# A minibinder on the strands of the NikR nickel-binding domain

The surface covered by the binder was a set of neighbouring β-strands and an adjoining proline-rich loop on the C-terminal nickel-binding domain of the bacterial transcription factor NikR. The starting design was an 83-residue minibinder with three helices and a long loop between the second and third. All structures and changes in binding described here were computed, and none was measured.

Target sequence: MPGGVAGVRPFMADPYADYGENSMNRRIGTVSIIITQRSEQANSVNTILSEYGDIIIGRMGLPYPPAGLNILSLIVHGTTDEIGAMTGKLGSLAGVKVKSALQKIS

Starting binder: SDAEAEEVVDRFTEFMAQLIAASDDERPAILDAAWDYQVDFLRRHGVPVDDATFRPPRFRRRRPGDPRGVPYDNTADMDRLLQ

Predicted starting complex, target first:
Amino acid sequence: MPGGVAGVRPFMADPYADYGENSMNRRIGTVSIIITQRSEQANSVNTILSEYGDIIIGRMGLPYPPAGLNILSLIVHGTTDEIGAMTGKLGSLAGVKVKSALQKIS
Amino acid sequence: SDAEAEEVVDRFTEFMAQLIAASDDERPAILDAAWDYQVDFLRRHGVPVDDATFRPPRFRRRRPGDPRGVPYDNTADMDRLLQ
């Protein structure tokens, strides 16, 4: 919801998000995903990532079977709403932890 | 294993920050360092890895003409190494 007037910053739903400009500005950042029950959740994670493929510009993975872990990190480029929707869906999965770090506009 | 996950997340975040800040000329060296870290992590924890056979794609376009790509995606390559 833009304010409709040049120079007016829209209020964002997350008060801790970085408000550099209006809500149409895209952020670049990382999203880290820790999966502790890889085989049971892999399809669900992949489905969510496919849904948000337009904001994912890079990813790096490390399957670590001895500890029952699969660790996936993403470079994302999207609005805070898009990134938040993806991380919220991922975080709702049992055995999946999500961390994000948004950088200022590069 | 929590400490192991935290180490990997911290290092991946560092590499991703480097990739975000890097120019096109700088990215290959950062990607090589990230792959070397991933292999080293697995070897340090007793997983045999032969990295002479694999190098992940450094850049992949999602479709012709789309400037957005996947500049680093080695998940399938890692799964192959761990078969």

Each mutant was made from, and compared with, the best design so far, called the reference. Target residues are identified as such throughout, and all others belong to the binder.

## The helical face and its surroundings

S1D/L19K came out far behind the starting design in the prediction, and no reliable complex was obtained. S1 had only grazed the target, whereas L19 in helix 1 had rested against target I75. Placing a charge against that hydrophobic side chain was the likelier problem, although the substitutions were not separated.

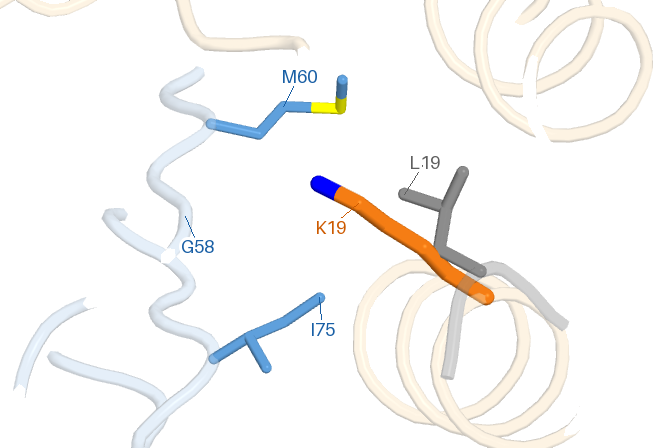
L19K near target G58, M60 and I75, with the old side chain in gray, the new one in orange and target residues in blue. Dashes in these pictures mark polar contacts in a single prediction; a bond that most other predictions lack is treated as absent in the text.

E4W/V9Q was a poorer predicted binder. Tryptophan reached target A67, L69 and I71 but gave up the hydrogen bond from E4 to target Y64. Glutamine stayed beside target S32 and lost valine's contact with target I34. The wider hydrophobic reach apparently did not repay these losses in helix 1.

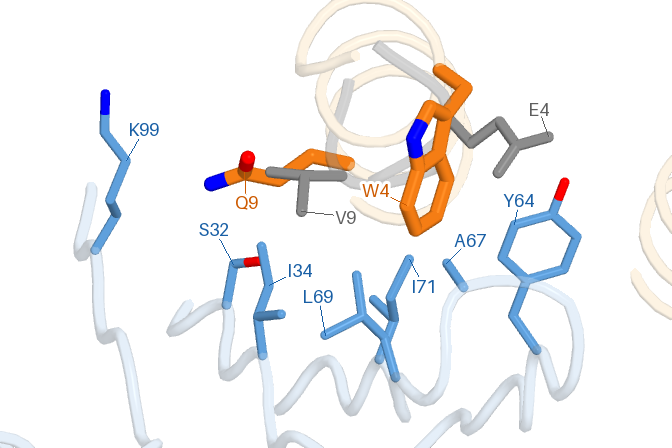
E4W/V9Q with target S32, I34, Y64, A67, L69 and I71.

Y72I was predicted to be harmless, but offered no gain and was not kept. In the long loop, Y72 had touched target M60 and formed a main-chain hydrogen bond with target R59. Isoleucine merely brushed the strand, suggesting that those interactions were dispensable or offset by small adjustments nearby.

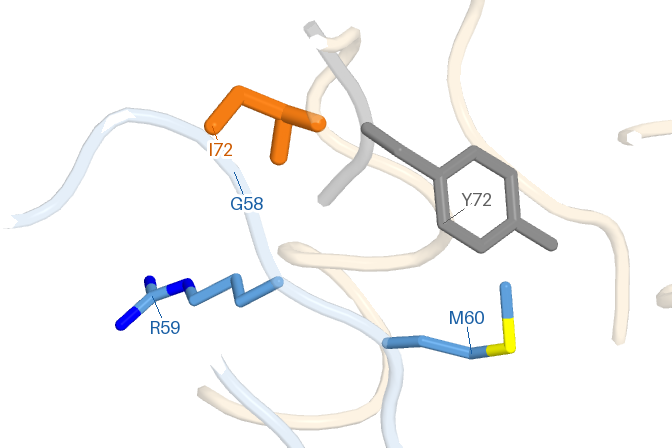
Y72I beside target G58, R59 and M60.

F41A was predicted to be very harmful, leaving no credible binding arrangement. The ring of F41 in helix 2 had lain against target L62 and Y64. A methyl group cannot cover the same surface, so this single substitution pointed to a need for hydrophobic bulk, which may also have supported the binder's fold.

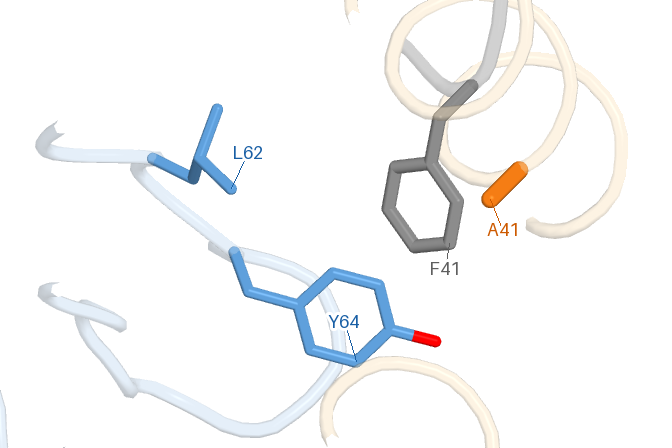
F41A opposite target L62 and Y64.

F12Y/L82Y fell far behind in the prediction. Y12 retained most of phenylalanine's contacts around target M60 to L62 but lost target I71, while Y82 in helix 3 added contact with target R38. Elsewhere, the main-chain bond from Y72 to target R59 disappeared. The hydroxyl at position 12 may have fitted poorly, though either tyrosine could have been responsible.

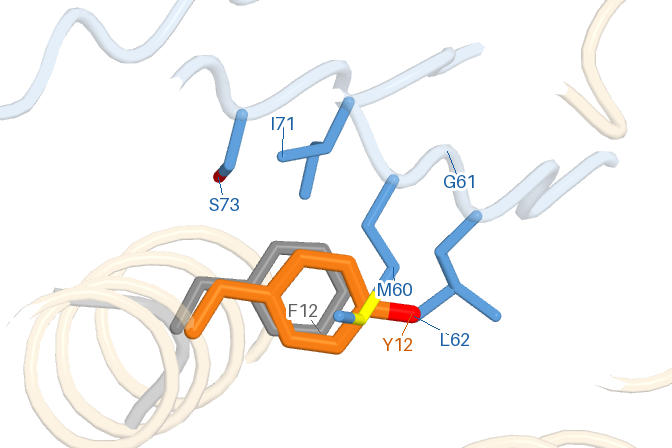
F12Y among target M60, G61, L62, I71 and S73.

## The long loop and its flanking helices

R55S/L81Y came out ahead in the prediction and became the reference. Neither original residue had engaged the target consistently. S55 in the loop now hydrogen-bonded to target R59, and Y81 in helix 3 lay against target G61, P63 and L72. The binder resettled, with R58 replacing Y72 as the main-chain partner of target R59. A small polar residue plausibly suited that arginine better than another positive charge, but the credit could not be divided.

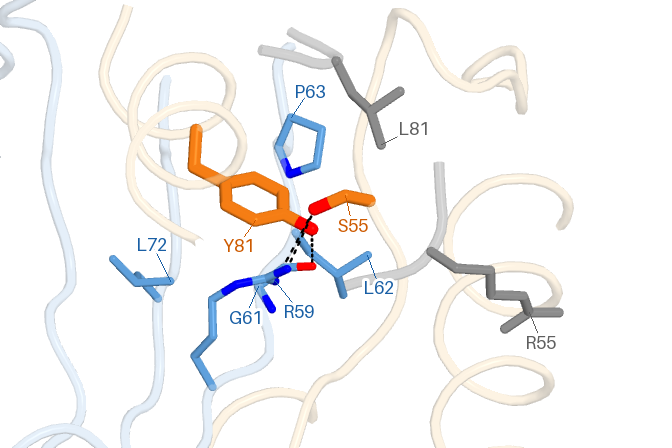
R55S/L81Y near target R59, G61, P63 and L72, with the old binder superimposed on the new pose.

A5K/F59Y was a far poorer predicted binder, with no dependable placement on the target. A5 had sat at the margin of target L69 and I71, and loop residue F59 had contacted target I57 and I75. Both substitutions brought polar groups toward hydrophobic surface, a possible reason for the loss.

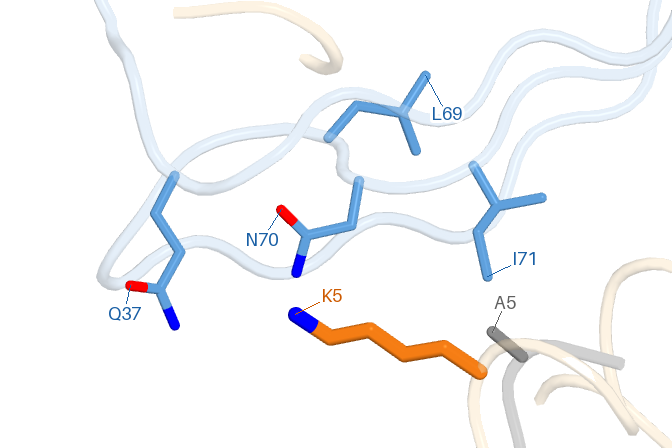
A5K near target Q37, L69, N70 and I71.

For A5K/R62I the prediction was also much worse, again without a reliable complex. Isoleucine removed a positive side chain that had lain against target D54. The recurrence of A5K suggested that a long, charged residue fitted badly beside target L69 and I71, but it was never tested alone.

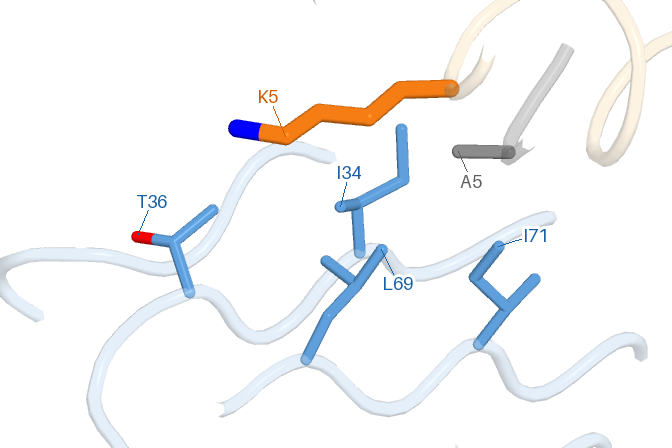
A5K beside target I34, T36, L69 and I71.

R60K was predicted to be harmful despite conserving the charge. The main-chain hydrogen bond to target I57 survived, but the salt bridge from D77 and the side-chain contact from R58, both with target R59, were lost. Arginine's broader hydrogen-bonding group may have helped organise the loop in a way lysine could not.

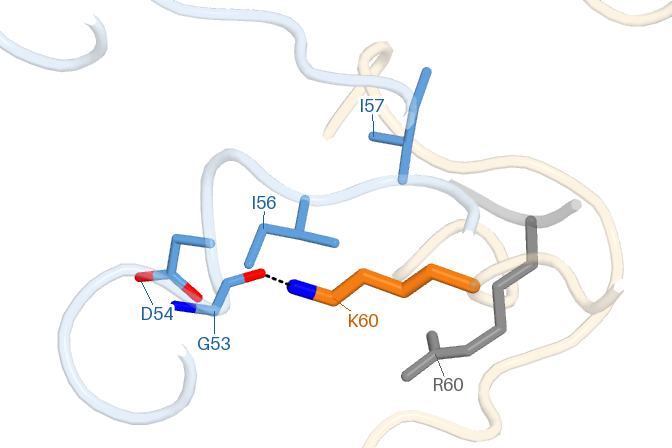
R60K alongside target G53, D54, I56 and I57.

V9A/R58N finished far behind the reference in the prediction. Alanine kept contact with target I34 but no longer reached target S32. N58 lost the main-chain bond to target R59, and the binder moved. Weaker pairing with the strand and thinner packing under helix 1 probably outweighed a new salt bridge between D10 and target K99.

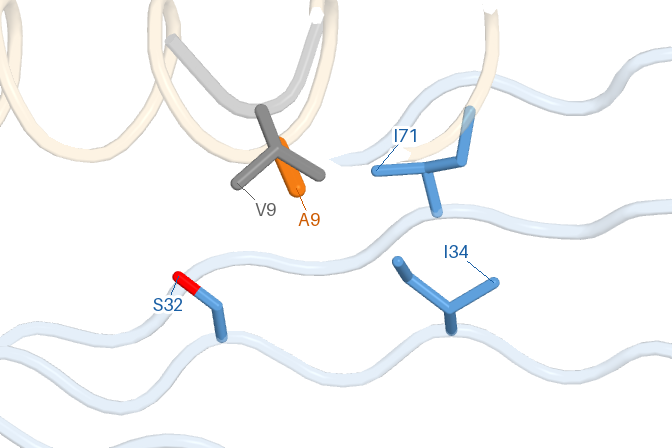
V9A facing target S32, I34 and I71.

Q38F/L82I was likewise a much poorer predicted binder. Phenylalanine in helix 2 still touched target L62 but could not reproduce glutamine's hydrogen bond to the backbone of target G61. I82 kept leucine's partners, target I35, A42 and V45. The missing bond was therefore the more evident explanation, although the binder also changed position.

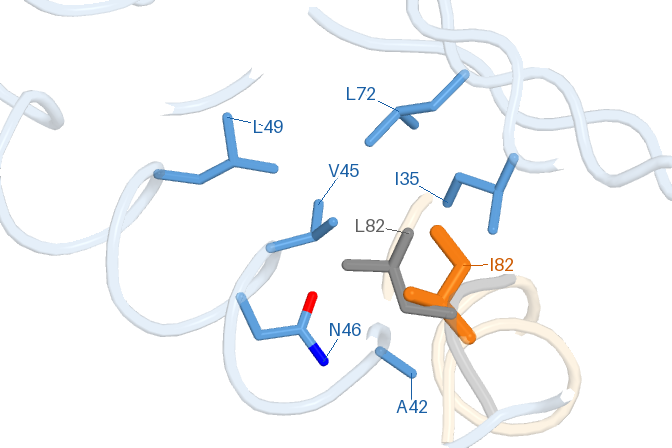
L82I near target I35, A42 and V45.

## Around the target's proline-rich loop

E4K/V8W was predicted to be strongly harmful and yielded no trustworthy complex. E4 had hydrogen-bonded to target Y64, while V8 had fitted against target L62 and I71. Charge reversal could have disrupted the former interaction, and tryptophan may have been too large for the space valine occupied.

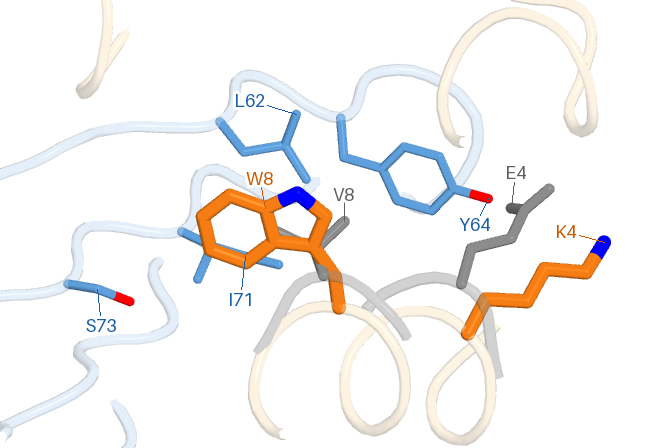
E4K/V8W with target L62, Y64, I71 and S73.

With V47F/Y72Q, predicted binding fell steeply. V47, just beyond helix 2, had touched target P65 and P66, but phenylalanine reached only the first. Q72 lost the contacts that tyrosine had by then made with target G53 and I56. The binder shifted and H45 left target Y64, so the larger residue at position 47 may have displaced this edge.

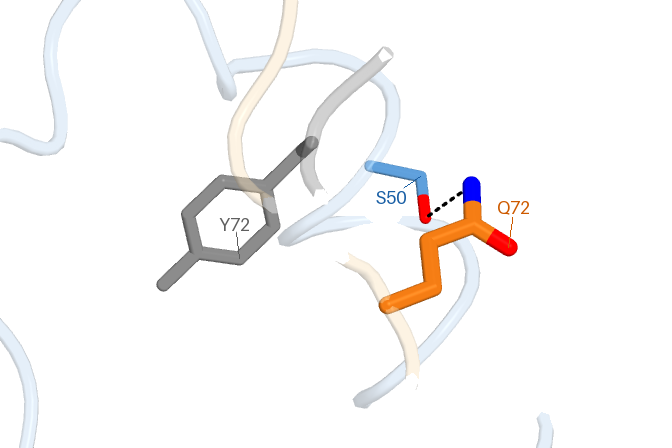
Y72Q near target S50, with the old binder superimposed on the new pose.

V47A/R60E also came out far behind in the prediction. Alanine lost target P66, and E60 ceased to engage the target, giving up the main-chain bond to target I57. As the binder moved, the bonds from R58 to target R59 and from Q38 to target G61 broke too. Together with R60K, this suggested a preference for arginine at position 60, though V47A may have contributed.

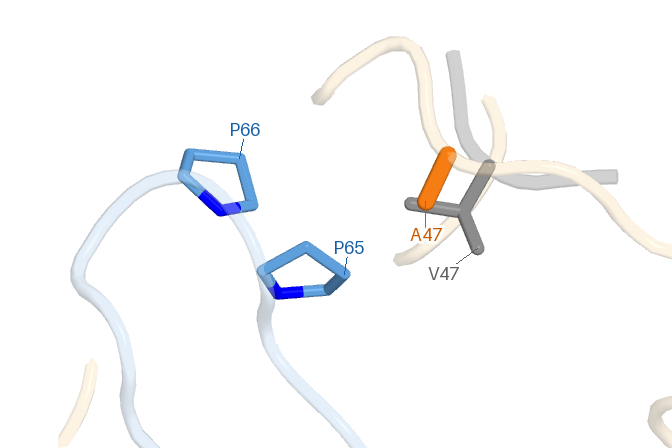
V47A beside target P65 and P66.

## Along the target's strands

N74K was a better predicted binder and was carried forward. In the loop, asparagine had only skimmed target R59, and lysine made no persistent contact at all. The binder repositioned, bringing A5 against target Y64 and H45 against target P65 while E4 lost its hydrogen bond. These contacts did not clearly explain the gain, which may have arisen indirectly through loop conformation.

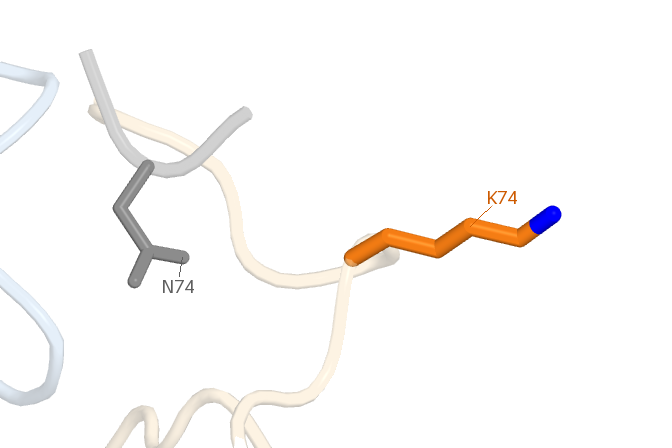
N74K, with the old binder superimposed on the new pose and no target residue close enough to be drawn.

R58E left predicted binding essentially unchanged and was not retained. Glutamate preserved the main-chain bond and packing with target R59 and added a salt bridge, which may have been worth little in competition with water. Set beside the R58N-containing mutant, this suggested that backbone pairing mattered more here than charge.

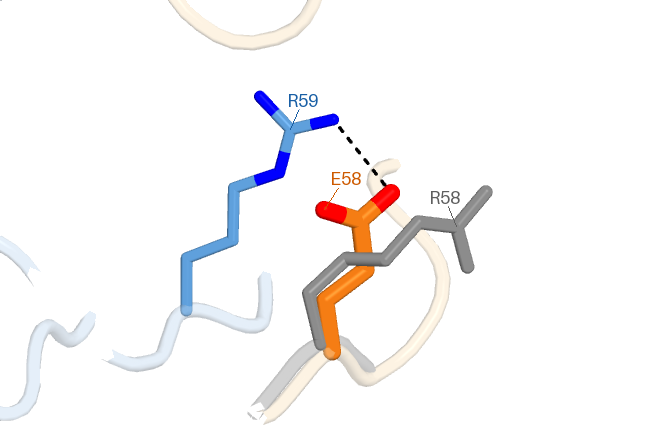
R58E next to target R59.

F12L/M16N was predicted to be helpful and became the new reference. Both substitutions reduced side chains in helix 1. L12 retained only target M60 and G61, while N16 exchanged part of methionine's broad contact for hydrogen bonds to the side chain and backbone of target S73. T13 gained contact with target T30, and E4 recovered its bond to target Y64. Satisfying a polar site among hydrophobic residues plausibly helped, but neither substitution was tested separately.

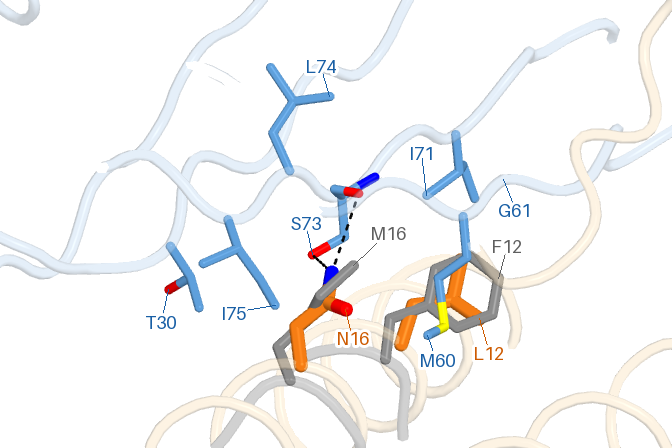
F12L/M16N over target T30, M60, G61, I71, S73 and I75.

E4M/I20V came out behind in the prediction. Methionine still touched target Y64 but lacked glutamate's hydrogen bond, and the shorter V20 kept target I28 and I75 while losing target G29. The binder shifted and some contacts near the proline-rich loop were lost, consistent with a looser hold at both ends of helix 1.

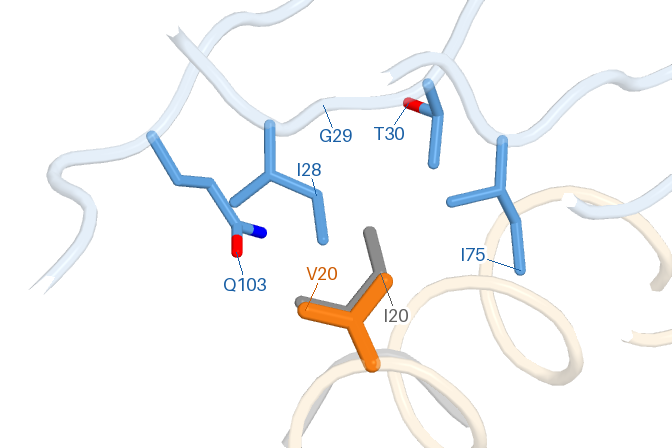
I20V near target I28, G29, T30 and I75.

S55K/K74N was predicted to be very harmful. S55 had hydrogen-bonded to target R59 and paired with the backbone of target G61, whereas lysine did neither. The restored N74 only grazed that strand, and T53 and F54 lost target contacts as the binder moved. A long positive residue probably fitted poorly beside target R59, and the mutant also undid the favourable N74K.

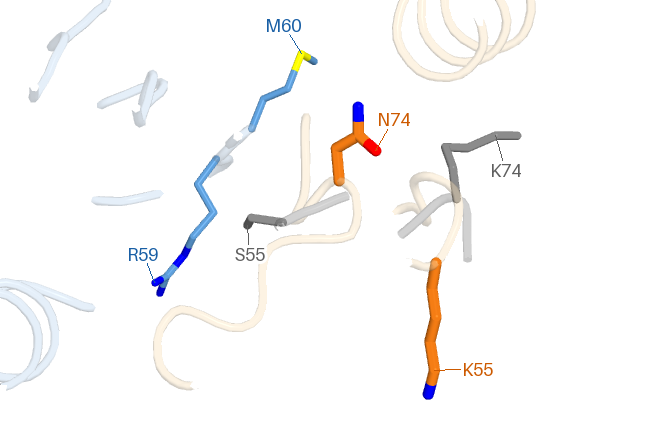
S55K/K74N near target R59 and M60, with the old binder superimposed on the new pose.

## The interface as a whole

The best design carried F12L, M16N, R55S, N74K and L81Y. It was a far better predicted binder than the starting design, and its interface was modelled with confidence.

Final binder: SDAEAEEVVDRLTEFNAQLIAASDDERPAILDAAWDYQVDFLRRHGVPVDDATFSPPRFRRRRPGDPRGVPYDKTADMDRYLQ

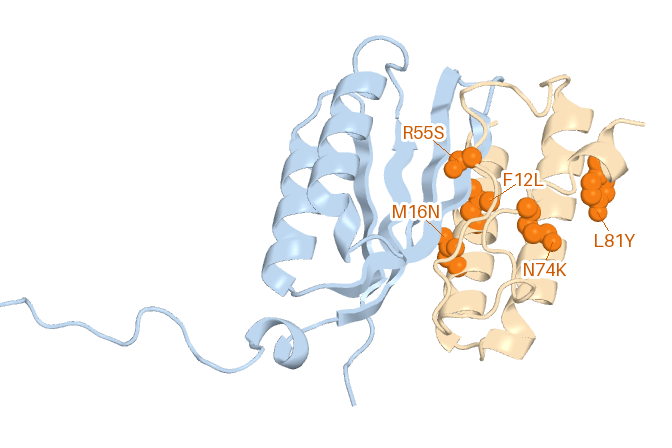
The final complex, with the target in pale blue, the binder in pale orange and side chains that differ from the start as orange spheres.

The predictions favoured hydrophobic cover over target M60, L62, Y64, I71 and I75. The clearest requirement was a large nonpolar side chain such as F41. The supporting evidence, drawn from paired substitutions, favoured compact residues at A5, V8, V9 and V47 and aliphatic ones at L12, L19 and I20. Polar residues were favoured where they had defined partners: E4 with target Y64, N16 with target S73 and Q38 with the backbone of target G61.

In the loop, the predictions favoured main-chain pairing of S55, R58 and R60 with target G61, R59 and I57, respectively. This went with a small polar side chain at position 55 and arginine at 60, while 58 accepted either charge. K74 was favoured without direct contact, and Y81 had no persistent contact in the final model. The changes to avoid, on these predictions, were removing bulk at position 41, crowding the compact sites, placing charges against hydrophobic surface and disturbing the loop's hydrogen bonds to the strand.